Mutating a nanobody against the ATP synthase epsilon chain

The starting design is a 118-residue nanobody with no reliably predicted position on its target, the ATP synthase epsilon chain from Commensalibacter. All structures and binding outcomes here come from computation, not experiment.

Target sequence: MSIQLEIVSPEKVVVSQQVDMAVLPGLEGDIAAMEGHVPMILLLRGGVIHLYVGDKITDSFFVESGFAEMKETGCTVLAKEVKKLDELSEEVATKLLADLEESFKEAAKGNDAERQRELIDEMQNAQVMLELATSVKK

Starting nanobody: EVQLVESGGGLVQPGGSLTLSCAASGSTISDDLAAWYRQAPGKKRELVAGINDEDITVYADSVKGRFTISRDNAKNSVYLQMNSLRAEDTAVYYCAVLARGERATLHWGQGTLVTVSS

The two are predicted to dock like this:
């Protein structure tokens, strides 16, 4: 039995397919979307969505943040940014993290609390991307 | 094809309130997932609130307790009530609807500007 999974970024629909299960990185823990799940909406943290056919992960996508609607036969993810796991690069993630750390130092000097909060969120996402890119290489 | 028109933006003082409206035409959106996003100058577009066809809602932490998303299916519209506005809420606000048919299609409005300033 399968569900219709859609993963949507602000620009486009990135994924639209039938899967047996999708595991989502919810703020309070990973949660499985599969046929028969009670309806709910949840916030997502930066993390990986794993798509299953049978017992096997067939695709994995990094999502930066967003929310997901789970229904009995479908799951829709609206995400700030979506990248297929193969597209992650340790070099790119390392460079991004270094740039964000520099920006945070400048915001801290300027006492800009809103900017600091934004940068902390971006640094957390960049760190997750780095960890995933390092893991995928293995 | 659904078309979305936002309205209700404007200039308001800190602590004030505004109600944004998103009127849909071309299709009924009563079965669709709807959301409000915002984009401040020089920043990325961010989620503010979402609502599904069963009126289950979700809010970004930065607006929780101050903003309320709702829908009125008779008017084919989605709303964002914004209370206790702060300067950091200044942004262009966008309505988004995920129209569900055989393929999901994301639709955006043109945006409405909210400015919170003395």
């Amino acid at each position: 039995m399968s569900i219709q999974l859609e993963i949507v970024s602000p620009e486009k629909v990135v994924v639209s397919q039938q899967v047996d299960m999708a595991v989502l990185p919810g703020l309070e823990g990973d949660i499985a979307a599969m046929e028969g799940h009670v309806p709910m909406i949840l916030l997502l943290r930066g993390g990986v969505i794993h798509l299953y056919v049978g017992d096997k992960i067939t695709d994995s996508f990094f999502v930066e943040s967003g929310f997901a609607e789970m229904k009995e036969t479908g799951c829709t993810v609206l995400a700030k940014e979506v990248k297929k796991l193969d597209e992650l690069s340790e070099e790119v993630a390392t460079k991004l993290l270094a740039d964000l750390e520099e920006s945070f130092k400048e915001a801290a000097k300027g006492n800009d609390a809103e900017r600091q909060r934004e940068l902390i969120d971006e640094m957390q996402n960049a760190q997750v991307m780095l960890e995933l890119a390092t893991s995928v290489k293995k | 094809e659904v078309q979305l028109v936002e309205s209700g933006g404007g200039l308001v003082q800190p602590g004030g309130s505004l109600t944004l409206s998103c009127a849909a035409s071309g299709s009924t959106i009563s079965d669709d997932l709807a959301a409000w996003y915002r984009q401040a100058p020089g920043k990325k577009r961010e989620l503010v609130a979402g609502i599904n066809d069963e009126d289950i809602t979700v809010y970004a932490d930065s607006v929780k307790g101050r903003f309320t998303i709702s829908r009125d299916n008779a008017k084919n519209s989605v709303y964002l009530q914004m209370n206790s506005l702060r300067a950091e809420d200044t942004a262009v606000y966008y309505c988004a609807v995920l129209a569900r048919g055989e393929r999901a299609t994301l639709h955006w409005g043109q945006g409405t500007l909210v400015t919170v300033s003395s």

Numbering runs sequentially along each chain and follows no antibody scheme. Mutations are always in the nanobody, and each variant is built on and compared with the baseline, the best design so far.

The first variant, R100L, trades a positive charge in CDR3 for a hydrophobic side chain. Without a settled pose, Arg100 has no assignable partners. The result is a predicted loss, and the variant's placement is also too uncertain to show why.

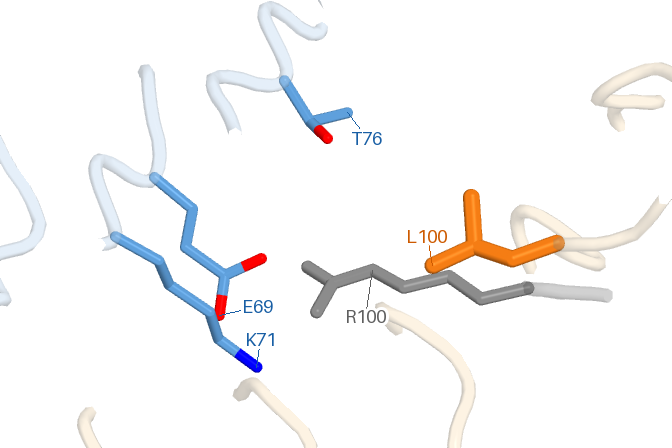
R100L, with the old side chain in gray, the new one in orange, and target residues Glu69, Lys71 and Thr76 in blue. These views use one predicted model apiece and draw its polar contacts as dashes; the text follows the consensus of the predictions, so the two can differ.

Next, L33Q makes a CDR1 leucine polar while R100Y puts an aromatic ring in CDR3, both replacing residues with unknown contacts. The pair ranks worse. No dependable pose emerges, and the two effects cannot be separated.

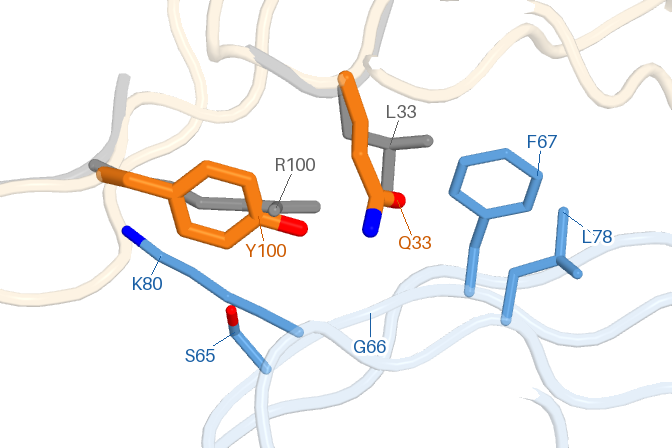
L33Q and R100Y near target Phe67, Leu78 and Lys80, with the old nanobody superimposed on the new pose.

E54D shortens an acidic CDR2 side chain, also without known partners, and comes together with R100L. This is predicted to be deleterious. The pose stays unresolved, and since R100L ranks worse alone, little can be said about Asp54.

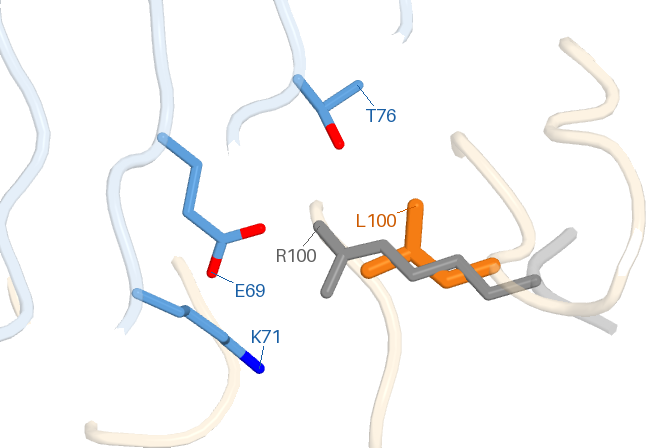
R100L from the double mutant, with target Glu69, Lys71 and Thr76.

L33I keeps the CDR1 residue hydrophobic but moves its branch point next to the backbone. It is predicted to weaken binding, with no trustworthy contacts to explain the result.

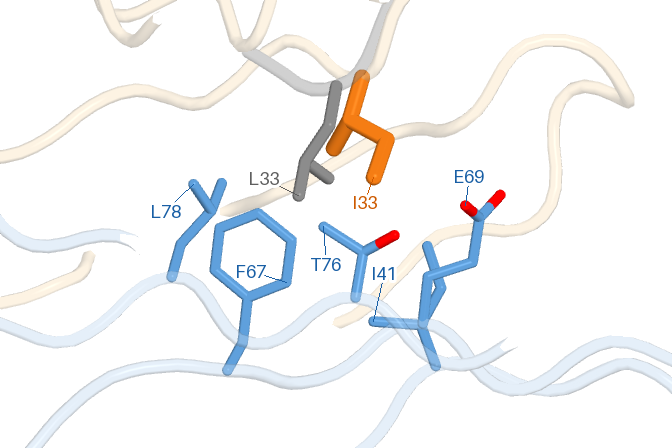
L33I among target Ile41, Phe67, Glu69, Thr76 and Leu78.

G50E adds bulk and negative charge at a CDR2 glycine whose surroundings are undefined. The variant ranks worse. Burying a carboxylate is generally costly, but without a firm pose that explanation is a guess.

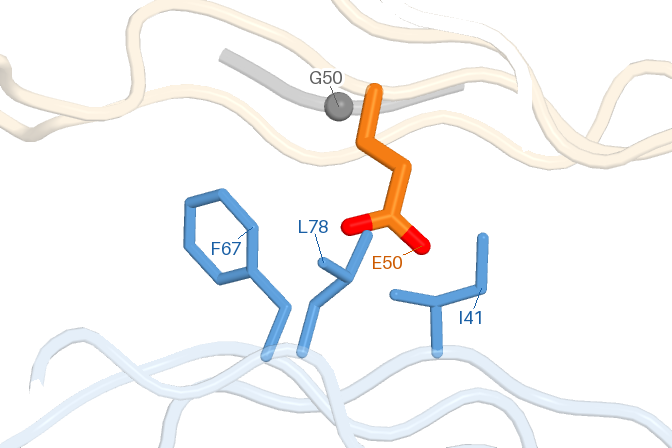
G50E with target Ile41, Phe67 and Leu78.

G50R puts a long, positive side chain at the same site, while L98I changes the branching of a CDR3 leucine with no established partners. Together they give a predicted loss. Placement remains uncertain, and either mutation could be responsible.

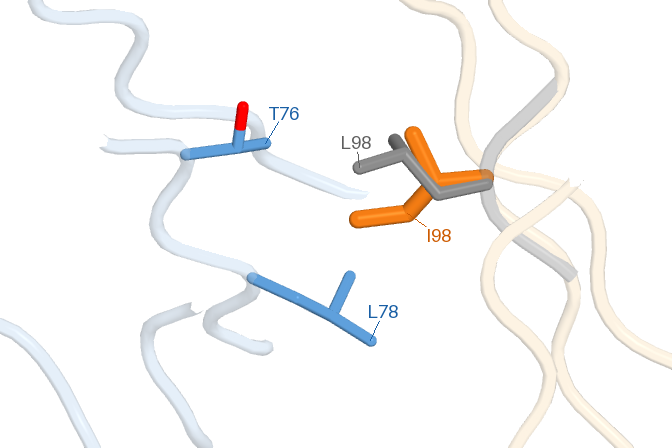
L98I beside target Thr76 and Leu78, with the old nanobody overlaid on the new pose.

E54L and R100S remove one charge each from CDR2 and CDR3, where the original contacts are unknown. The combination is predicted to be neutral, so the baseline stands. This variant does have a readable pose: Leu54 rests against Pro39 in a target loop, and Ser100 finds no consistent partner.

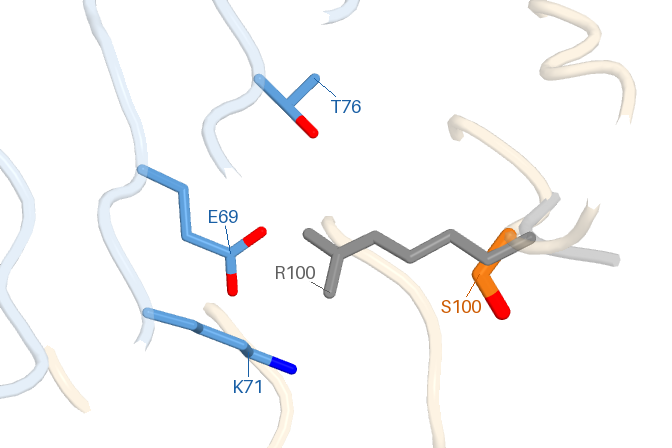
R100S with target Glu69, Lys71 and Thr76.

E54S and V58M place a small polar residue and a long, flexible hydrophobic one in CDR2, again with no starting contacts to go on. Binding is predicted to weaken, and the model is too unsettled to suggest a cause.

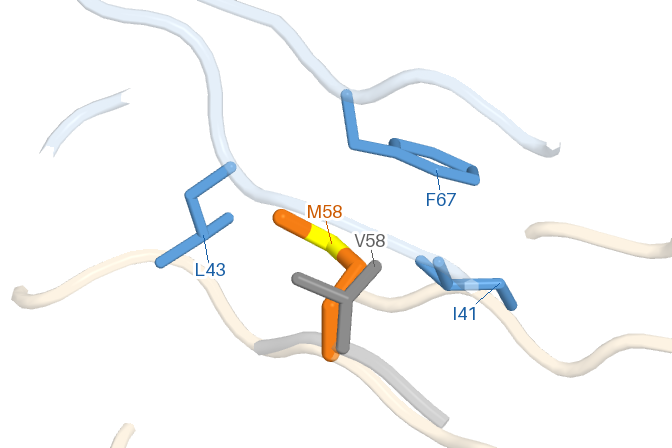
V58M near target Ile41, Leu43 and Phe67.

I56L swaps a CDR2 isoleucine, whose partners are undefined, for its isomer. This is a predicted gain and becomes the baseline. Leu56 lies against target Pro39, Met40 and Ile41, where a loop runs into a strand. Size and hydrophobicity hardly change, so leucine's shape probably fits this nonpolar patch better.

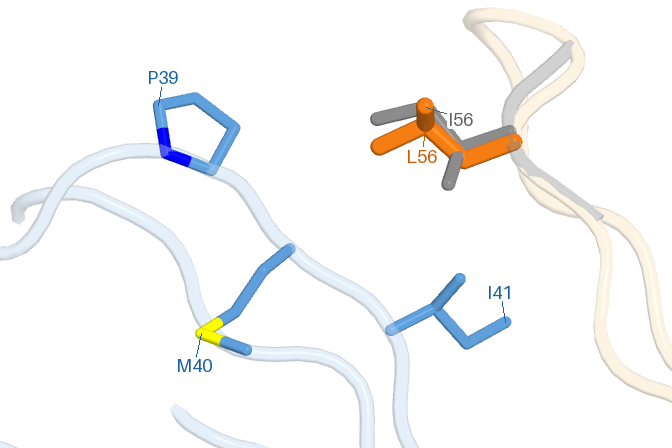
I56L with target Pro39, Met40 and Ile41.

L98A trims the CDR3 leucine, which in this baseline contacts the target strand residues Val8 and Thr76. The variant ranks worse. Ala98 touches target Leu78 instead, and the nanobody's Leu47 picks up target Leu43. These contacts apparently do not make up for the surface that the longer side chain covers.

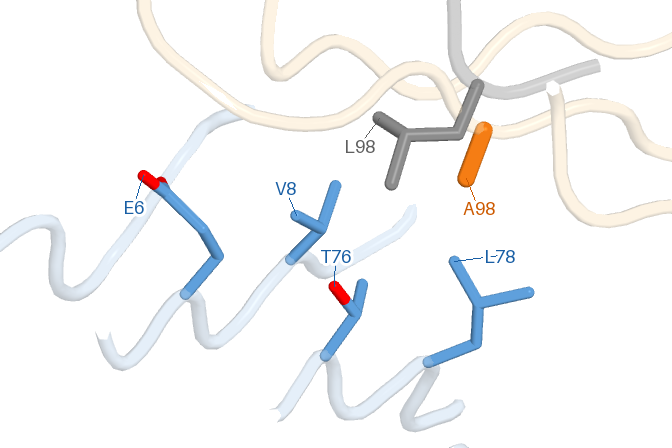
L98A with target Glu6, Val8, Thr76 and Leu78.

G50A adds a methyl group where Gly50 only grazes target Ile41 and Phe67. It is predicted to strengthen binding and is carried forward with I56L. Ala50 sits against Phe67, although the nanobody's Val58 loses its own contact with that ring. The methyl plausibly fills a small hydrophobic gap, which would also fit the earlier predicted losses in variants with large, charged residues here.

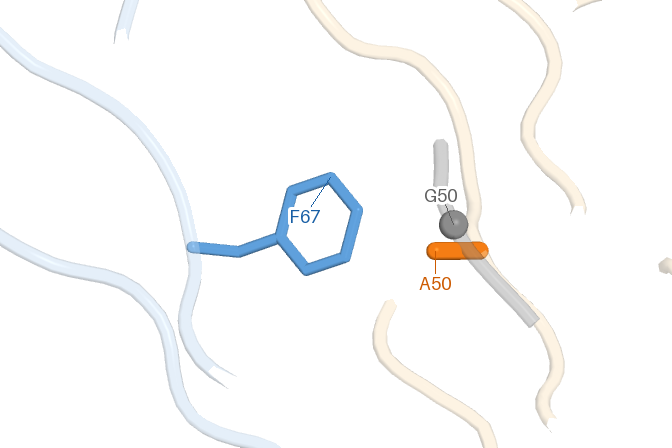
G50A beside target Phe67.

L56F comes paired with R100D. In the baseline, Leu56 contacts target Pro39 and Met40, while Arg100 forms a salt bridge with target Glu69 and lies near the like-charged Lys71. The outcome is a large predicted loss. Phe56 meets Met40 and Ile41 but no longer Pro39, and Asp100 has no lasting contact. The ring may fit poorly, and the charge reversal removes the bridge and could repel Glu69, but this variant isolates neither effect.

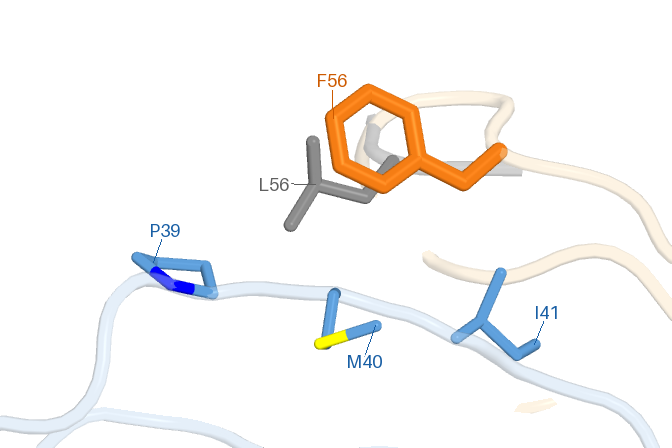
L56F with target Pro39, Met40 and Ile41.

L33I returns on the current baseline, where Leu33 lies against the target strand residues Phe67 and Glu69. This time the ranking is essentially unchanged, and the mutation is not kept. Ile33 touches the same residues, so the altered branching seems to offer nothing new.

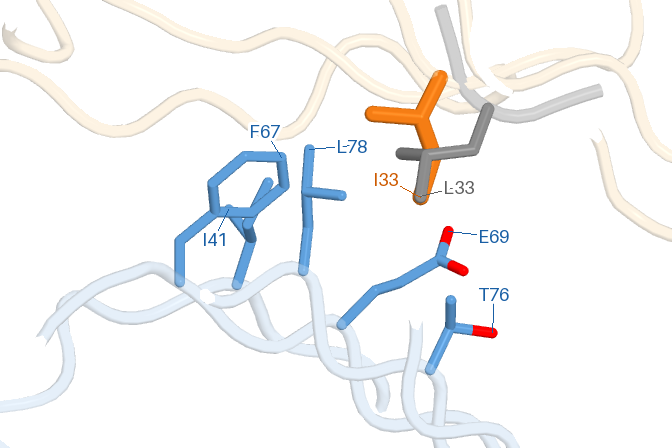
L33I with target Phe67 and Glu69, along with Ile41, Thr76 and Leu78.

L56W puts the largest aromatic side chain where Leu56 meets target Pro39 and Met40. It is predicted to be strongly deleterious. Trp56 keeps both partners, but elsewhere the nanobody's Asn52 stops packing against target Glu69, and its Arg100 gains a hydrogen bond to target Thr76. The bulky indole may be shifting the neighboring interface, which suggests that size matters for Phe56 too.

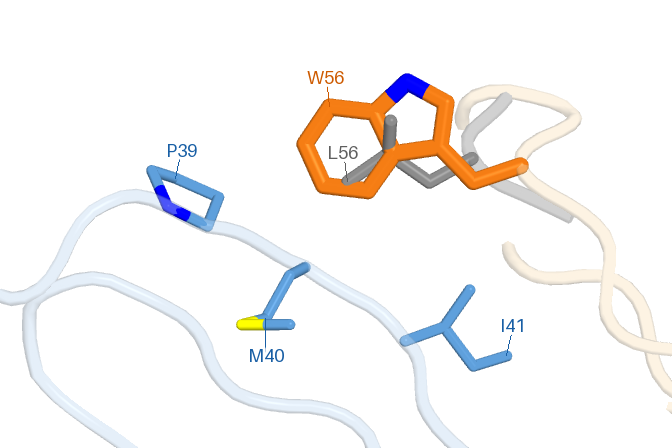
L56W near target Pro39, Met40 and Ile41.

A34L and A104I enlarge two alanines. Ala34 in CDR1 has no regular contact with the target, and Ala104 in CDR3 just brushes target Glu6 and Val13. The pair is predicted to be beneficial, and both join the baseline. Ile104 now packs against those two strand residues, while Leu34 still does not engage the target. The added packing is the likelier cause, though Leu34 could contribute from within the nanobody and neither is tested alone.

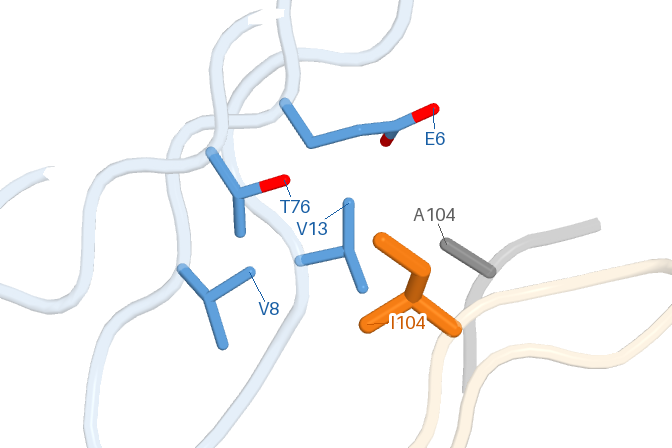
A104I with target Glu6, Val8, Val13 and Thr76.

E54L, now alone, replaces a glutamate that makes only glancing contact with target Pro39 and Lys71. It ranks about level with the baseline, so Glu54 stays. Leu54 again settles against Pro39, evidently with too little net effect to matter.

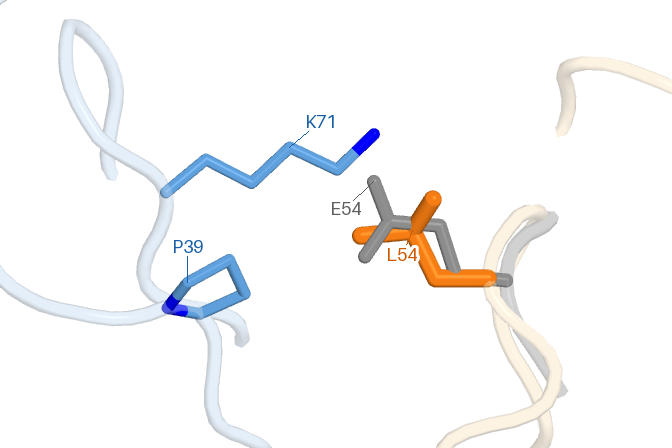
E54L beside target Pro39 and Lys71.

The best design overall carries A34L, G50A, I56L and A104I. It ranks far better than the start, and its interface is predicted with moderate confidence.

Final nanobody: EVQLVESGGGLVQPGGSLTLSCAASGSTISDDLLAWYRQAPGKKRELVAAINDEDLTVYADSVKGRFTISRDNAKNSVYLQMNSLRAEDTAVYYCAVLARGERITLHWGQGTLVTVSS

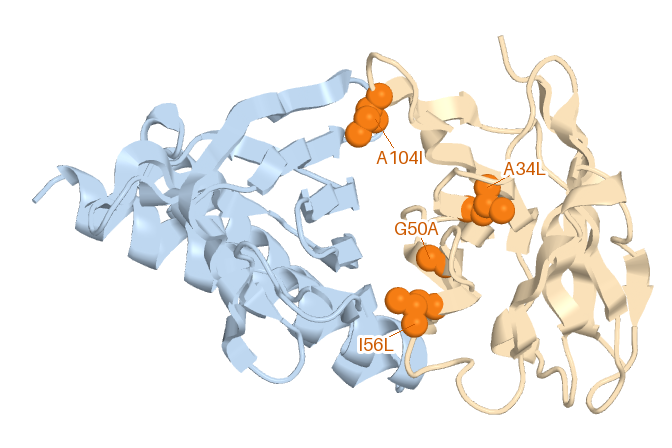
The final complex, with the target in pale blue, the nanobody in pale orange, and side chains that differ from the start as orange spheres.

For this target, the predictions favor covering its largely hydrophobic strands with aliphatic side chains of suitable size. Target Phe67 is met by the nanobody's Leu33, Leu47 and small Ala50. Leucine is the best of the residues tried at position 56, against target Pro39 and Met40, and nearby Val58 covers target Ile41, Leu42 and Leu43. In CDR3, longer nonpolar side chains appear to suit: Leu98 reaches target Val8, Ile104 meets Glu6 and Val13, and Leu106 contacts Val8, Pro10 and Leu78. Framework Tyr37 also lies against that Leu78.

The modelled polar contacts call for complementary partners. Target Glu69 takes a hydrogen bond from Asn52 and a salt bridge from Arg100, target Lys71 pairs with Asp53, and the target's helical Glu114 and Glu118 pair with framework Lys43. Of these nanobody residues only Arg100 is varied, and every variant replacing it ranks worse except the neutral combination of R100S with E54L.

The predictions argue against aromatic bulk at nanobody position 56, large charged residues at 50, trimming Leu98 to alanine, and hydrophobic or acidic replacements for Arg100, though some of that evidence comes from paired mutations. They favor modest changes in size and shape that improve the fit to the target's nonpolar surface.